# Mutating a minibinder against a bacterial AraC-family transcriptional regulator

The target is a bacterial transcriptional regulator of the AraC family.

Target sequence: MTTGAQAGRSLSHRHHGKPPAWLSRAKELLQDFAGAPPSIEEIAHSAGVHPAHLSREFRRQFGCTPGEYGRQIRIQQAKLHLTKTRWPLSQISLQSGFSDQAHFSRTFKRYTGSTPLEYRRSFTSQ

Starting binder: SPEDRKIKRILDFIIEKLKYIIENVGSEDDKENLEGAKIALEFAEKLASKSSDESIKEALIEIRKLVSEYESLVKSQ

Here is the predicted structure of the unmutated complex.
Amino acid sequence: MTTGAQAGRSLSHRHHGKPPAWLSRAKELLQDFAGAPPSIEEIAHSAGVHPAHLSREFRRQFGCTPGEYGRQIRIQQAKLHLTKTRWPLSQISLQSGFSDQAHFSRTFKRYTGSTPLEYRRSFTSQ
Amino acid sequence: SPEDRKIKRILDFIIEKLKYIIENVGSEDDKENLEGAKIALEFAEKLASKSSDESIKEALIEIRKLVSEYESLVKSQ
């Protein structure tokens, strides 16, 4: 249910899947590029909940865990670096928060369908 | 500073969460929520101690006020 029932008028009701404001704000903290984003543990401490509880509620509301969402954001950053810089893949991997290039390449392929090298080449072929 | 901006965003998130649990007082989660609020306050105190920024000090004051308010509400249930 994507349309929220309007308070004071409904009718049908039932499918208020709208996340609590604090959980929407937690998602926004994971998206923040203006500085280093808070870690999942920092977010959980700030909400006064265990990381596992945060993960369950986040998945219930957004369809993925905070860790999966954070990886998604890091892959988007990697796409930007692959297209806007000539940095070697090892540097892009590090700047995107991965500890090794092989893990970066597997994760990137899982999220985008191609390796980082294939992605960079297809963009420059356009 | 970048560190101050990060701290401020975290404190603002704590404020948002505290307002949420205050708005939902009377639920069966009140005891757990109060315990969580005190943990969040301890974390906010630690973060704020790293900064002299006035907006961070003001956010910490608001957090203290909200935790005290919530504790009073829970006790009156």

All structures and binding effects here are computed, not measured, and reflect how a structure prediction model judges each interface.

## Step 1: A40Q

The binder with A40Q should bind much more avidly than the starting design. Ala40, on its second helix, only grazes the target's His45, Ser46 and Gly48. Gln40 packs against the target's Ser46, Ala47 and Gly48 and hydrogen-bonds to the Ser46 backbone. Its extra reach and amide tip probably explain the gain, and this becomes the current lead.

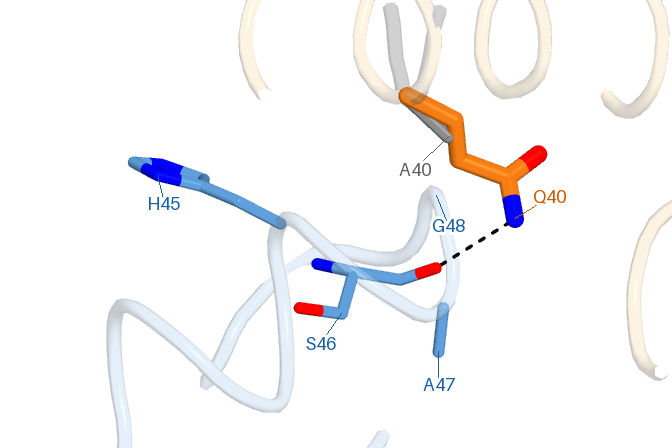
A40Q beside target residues His45 to Gly48, with the old side chain gray, the new one orange and the target blue. In every panel, a dashed line is a polar contact in that particular model; the text goes by what most predictions agree on, which may be fewer bonds.

## Step 2: Q40H

Relative to the current lead, Q40H is predicted to make a far poorer binder. No reliable bound structure emerges. Histidine can hydrogen-bond too, but its rigid ring may not reach the target's Ser46 backbone as flexible glutamine does. Gln40 stays.

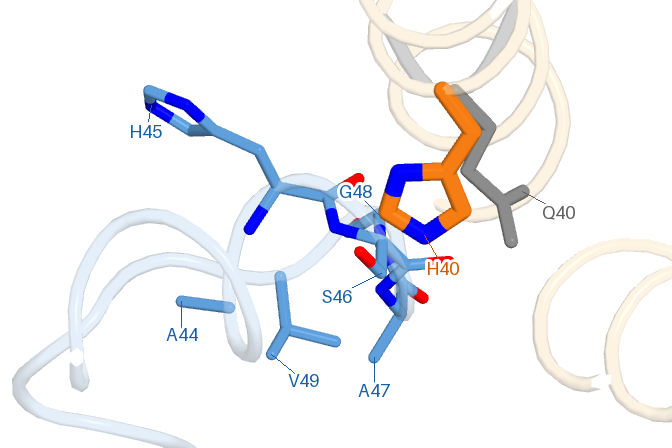
Q40H overlaid on the earlier pose, near target residues Ala44 to Val49.

## Step 3: F13W/Y20M/I39Y

If F13W/Y20M/I39Y is made, modelled binding is much worse, with no convincing placement. In the lead, the binder's Phe13 nestles among the target's Trp22, Arg25, Ala26, Leu29, Ser46 and Ala47, while its Tyr20 touches Trp22 and its Ile39 touches His45. Tryptophan may overfill the Phe13 site, though any of the three mutations could be responsible.

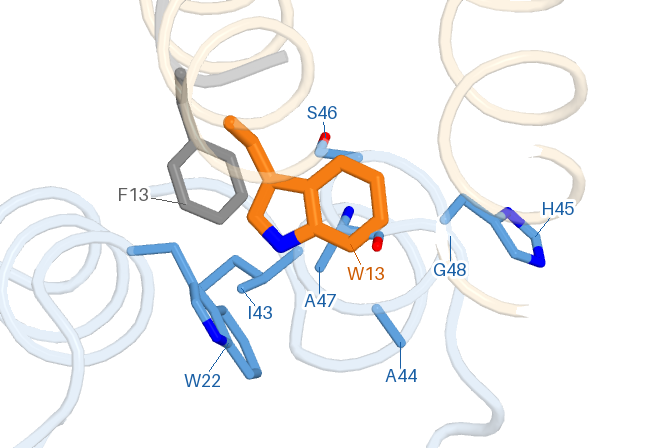
F13W overlaid on the earlier pose, with the target's Trp22 and Ile43 to Gly48.

## Step 4: K17R/I39K/Q40A

Carrying K17R/I39K/Q40A, the binder forms a weaker predicted interaction than the lead. Arg17 keeps lysine's hydrogen bond to the target's Ala47 backbone but loses its Trp22 contact, and Lys39 only brushes the target's His45. Ala40 gives up the hydrogen bond to the target's Ser46, a likely contributor given step 1.

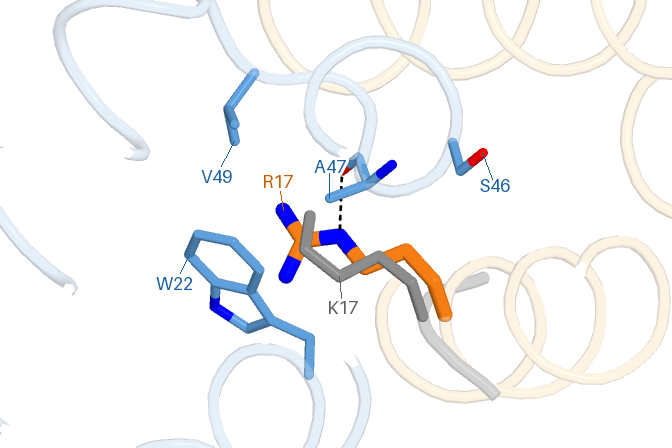
K17R with the target's Trp22, Ser46, Ala47 and Val49.

## Step 5: F13K

With F13K, binding is expected to fall sharply, and the model cannot place the binder with confidence. This lone mutation shows how much rests on the binder's Phe13. A charged, flexible lysine is probably a poor substitute for a ring packed against the target's Trp22, Ala26 and Leu29.

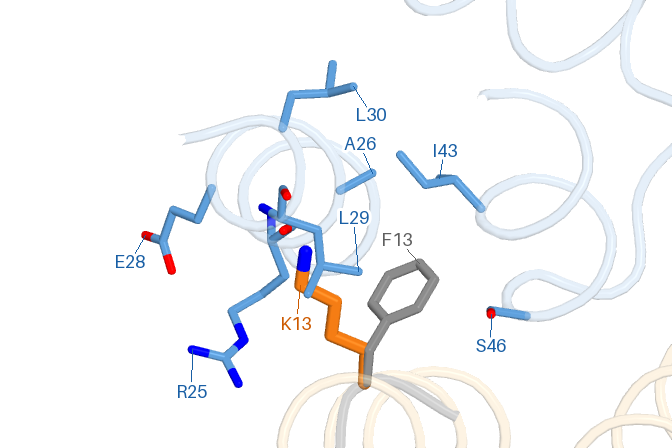
F13K overlaid on the earlier pose, with target residues including Arg25, Ala26, Leu29 and Ser46.

## Step 6: E3S/I39E/Q40L

The binder with E3S/I39E/Q40L should bind far less avidly than the lead, and no dependable complex is predicted. The binder's Glu3 had no stable contact, and its Ile39 lay against the target's His45. Leu40 is a natural suspect because its side chain cannot hydrogen-bond, but it is not tested alone.

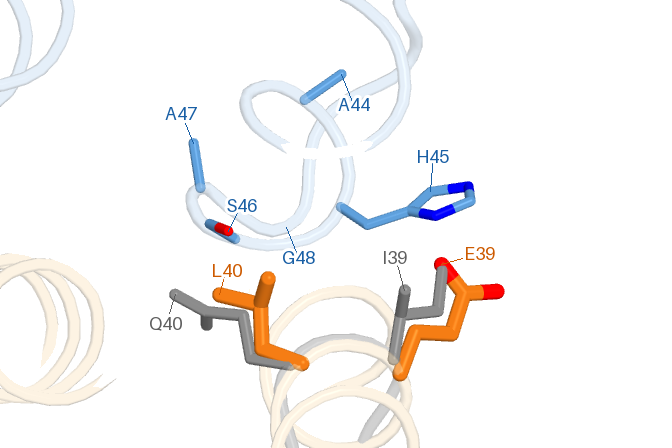
Q40L and I39E overlaid on the earlier pose, near target residues Ala44 to Gly48.

## Step 7: I10L/D12S

I10L/D12S makes a better predicted binder than the lead. Leu10, on the first helix, keeps isoleucine's contact with the target's Pro38 and also reaches Glu42, while position 12 skims the target's Arg25 before and after. The binder's Lys6 gains a salt bridge to Glu42, although its Lys6 and Arg9 both leave the target's Phe33. Leucine's shape may fit better, but the effects are not separated. Both mutations carry forward.

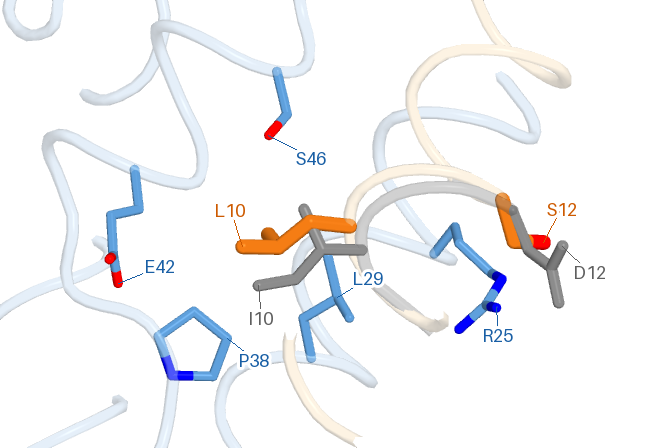
I10L and D12S with target residues including Arg25, Pro38 and Glu42.

## Step 8: I39S

If I39S is made, the binder is expected to bind about equally well. Ile39 makes only glancing contact with the target's His45 in this lead, and serine makes none, so there seems little to lose. The lead is unchanged.

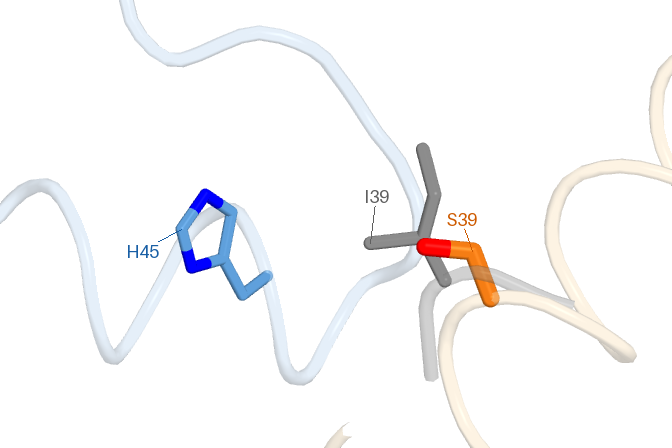
I39S beside the target's His45.

## Step 9: R9A/I14V/Y20E

Carrying R9A/I14V/Y20E, the binder forms a stronger modelled interaction than the lead. Arg9 had touched the target's Leu29 and formed a salt bridge with Asp32, whereas Ala9 packs against the target's Phe33. Val14 keeps the contact with the target's Ser46, and Glu20 drops tyrosine's contact with Trp22.

The binder's Arg5 and Lys6 now also meet Phe33, and Lys6 trades its salt bridge for a hydrogen bond to the target's Ala36 backbone. A smaller residue at position 9 may let the helix settle here, though the credit belongs to the trio, which becomes the current lead.

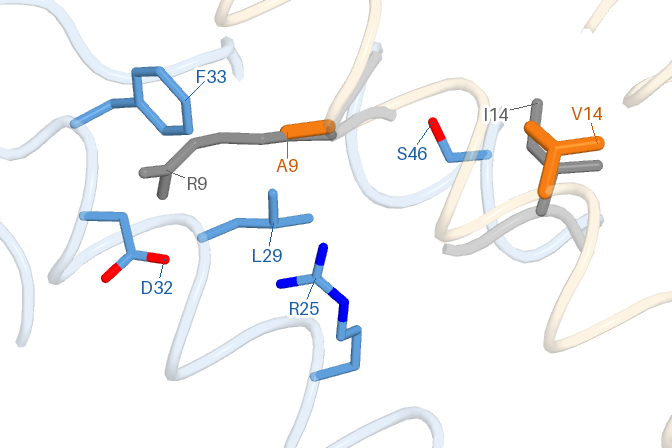
R9A and I14V with the target's Arg25, Leu29, Asp32, Phe33 and Ser46.

## Step 10: E28P/I39S

With E28P/I39S, binding is expected to stay about level. The binder's position 28 lies in a loop and has no lasting target contact either way. Ser39 loses the contact with the target's His45 at little apparent cost. Neither mutation is kept.

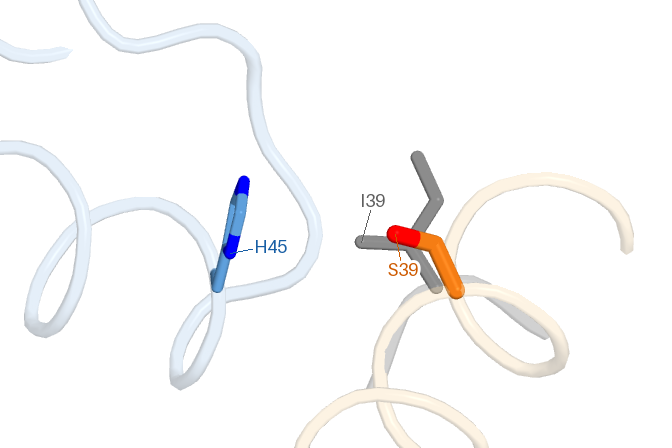
I39S next to the target's His45.

## Step 11: P2L

The binder with P2L should bind about as avidly as the lead. Leu2 reaches the target's Phe33, which Pro2 did not, but a contact at the tip of the first helix may be too exposed to matter. Pro2 stays.

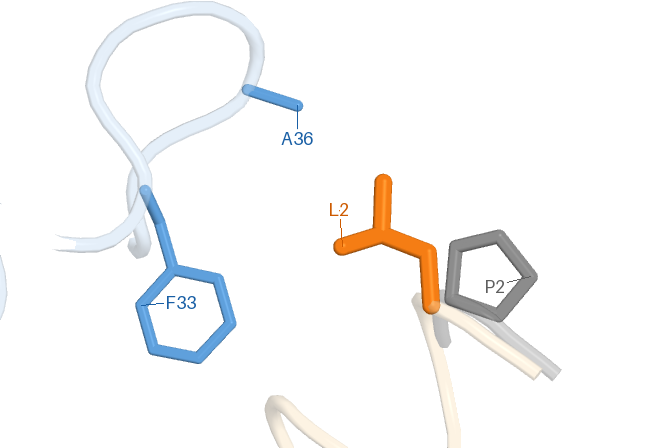
P2L with the target's Phe33 and Ala36.

## Step 12: L10N/F13K/K17W

L10N/F13K/K17W yields a far poorer predicted binder, without a trustworthy pose. It replaces the leucine on the target's Pro38, the central phenylalanine and the lysine bonded to the target's Ala47. F13K was damaging alone, so little can be concluded about the other two.

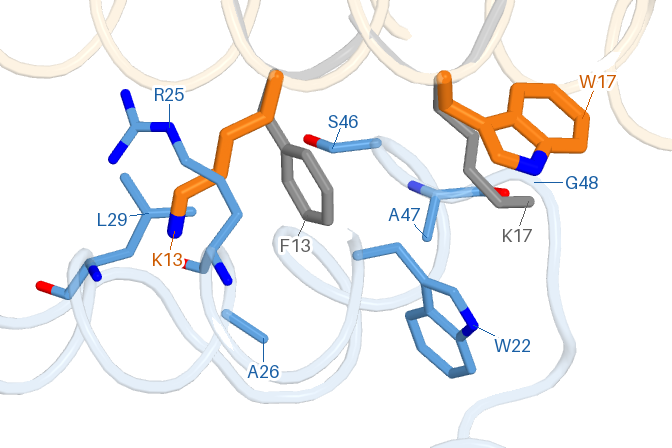
F13K and K17W overlaid on the earlier pose, with target residues including Trp22, Leu29 and Ala47.

## Step 13: K6R/L10K/Q40L

If K6R/L10K/Q40L is made, computed binding is much worse and the binder's placement is uncertain. Lys6 had contacted the target's Phe33, Ala36 and Pro38. Lys10 brings a charge to a position that packed on nonpolar Pro38, and Leu40 again removes the hydrogen-bonding amide. Any of these could contribute.

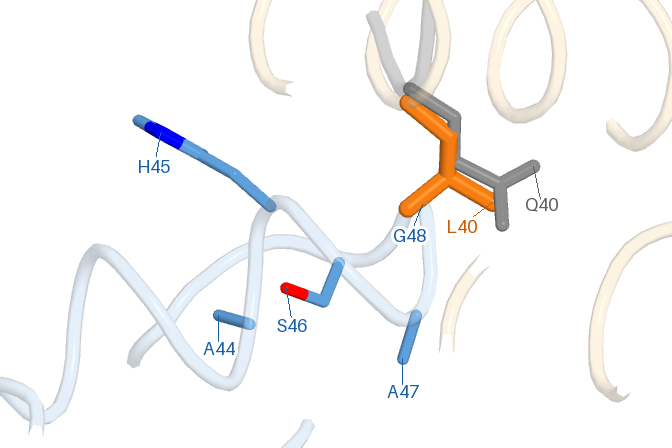
Q40L overlaid on the earlier pose, with target residues Ala44 to Gly48.

## Step 14: K31L/I39S

Carrying K31L/I39S, the binder forms a predicted interaction that roughly matches the lead's. Neither residue at position 31 engages the target, and Ser39 again lets go of the target's His45. The binder's Phe13 picks up the target's Ala26 without evident benefit, so the lead stands.

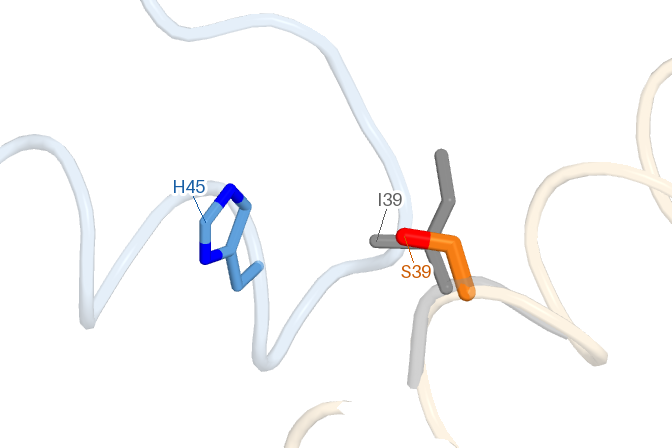
I39S alongside the target's His45.

## Step 15: S12D/G36K

With S12D/G36K, binding is expected to drop steeply, leaving no credible pose. Ser12 had only brushed the target's Arg25, and Gly36, on the second helix, the target's Gly48. Aspartate at 12 was compatible with a confident complex earlier, so the likelier problem is a long lysine where there may be little room.

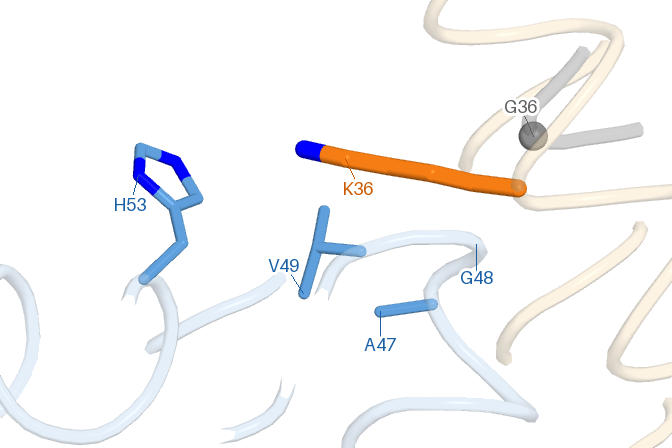
G36K overlaid on the earlier pose, with the target's Ala47, Gly48, Val49 and His53.

## Step 16: K6S/K17I/F43M

The binder with K6S/K17I/F43M should bind about as avidly as the lead, though in a shifted pose. Ser6 retains only the target's Phe33 and Ile17 only its Ala47, so both lysines' hydrogen bonds disappear. Met43 keeps the target's Glu42 and His45, exchanging Ser46 for Glu41. New packing may compensate: the binder's Leu10 adds the target's Glu42 and Ile43, and its Ile39 adds Gly48. The variant is not adopted.

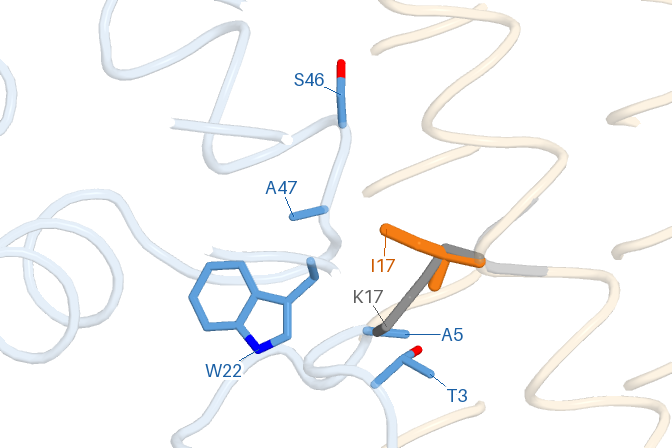
K17I with the old binder overlaid on the new pose, near target residues including Trp22, Ser46 and Ala47.

## Step 17: S12D/L47K

S12D/L47K makes a roughly equivalent predicted binder. Asp12 loses serine's faint contact with the target's Arg25, while Lys47 forms a salt bridge with the target's Glu42 where leucine touched nothing. The lead stays, and the tolerance of Asp12 points further toward Lys36 as the trouble in step 15.

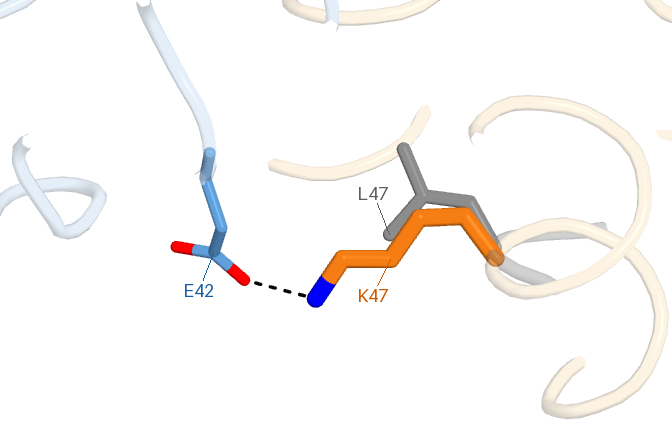
L47K with the target's Glu42.

## Step 18: F13S/V14A/K17P

If F13S/V14A/K17P is made, modelled binding is far worse, and the pose moves. Ser13 touches the target's Arg25 and hydrogen-bonds to Ser46, but loses Trp22, Leu29 and Ala47. Ala14 scarcely reaches Ser46, while Pro17 loses its contacts and may distort the helix. The binder's Glu16 also loses its salt bridge to Arg25, and its Gln40 no longer packs on Ser46. One new hydrogen bond seems unable to offset so much.

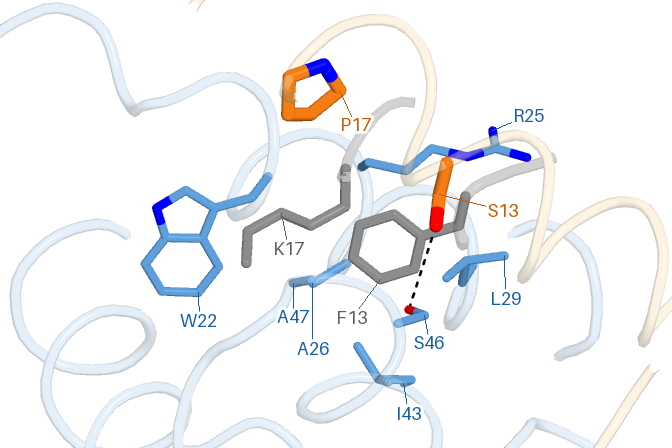
F13S and K17P with target residues including Trp22, Arg25, Leu29, Ser46 and Ala47.

## The final design

The best design comes from step 9 and carries R9A/I10L/D12S/I14V/Y20E/A40Q. It has a confident modelled interface and is predicted to bind far better than the starting design.

Final binder: SPEDRKIKALLSFVIEKLKEIIENVGSEDDKENLEGAKIQLEFAEKLASKSSDESIKEALIEIRKLVSEYESLVKSQ

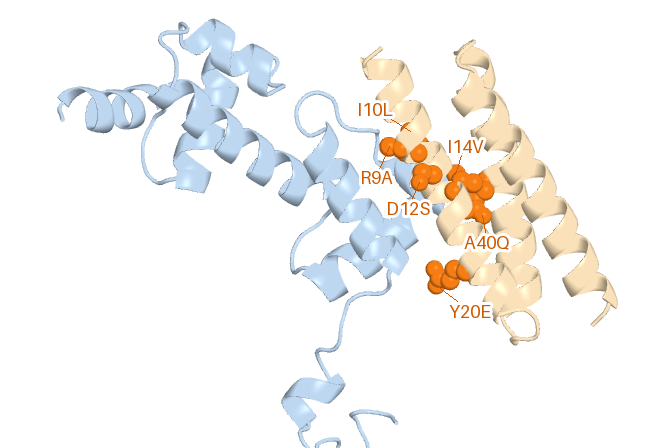
The final complex, with the target pale blue, the binder pale orange and side chains that differ from the start as orange spheres.

## What this target wants

The predictions favor two anchors on the binder: phenylalanine at 13, packed among the target's Trp22, Arg25, Leu29, Ser46 and Ala47, and glutamine at 40, hydrogen-bonded to the target's Ser46 backbone.

Around them, the favored design places Ala9 against the target's Phe33, Leu10 against Pro38 and Val14 against Ser46, although each arrived with other mutations. The binder's Lys6, Lys17 and Phe43 add contacts but can be replaced together at little predicted cost. Its position 39 tolerates serine, and extra contacts from positions 2 and 47 bring no clear gain.

The predictions argue against lysine at binder position 13 and alanine or histidine at 40. On evidence from combined mutations only, they also discourage tryptophan or serine at 13, leucine at 40, proline at 17 and lysine in place of Gly36.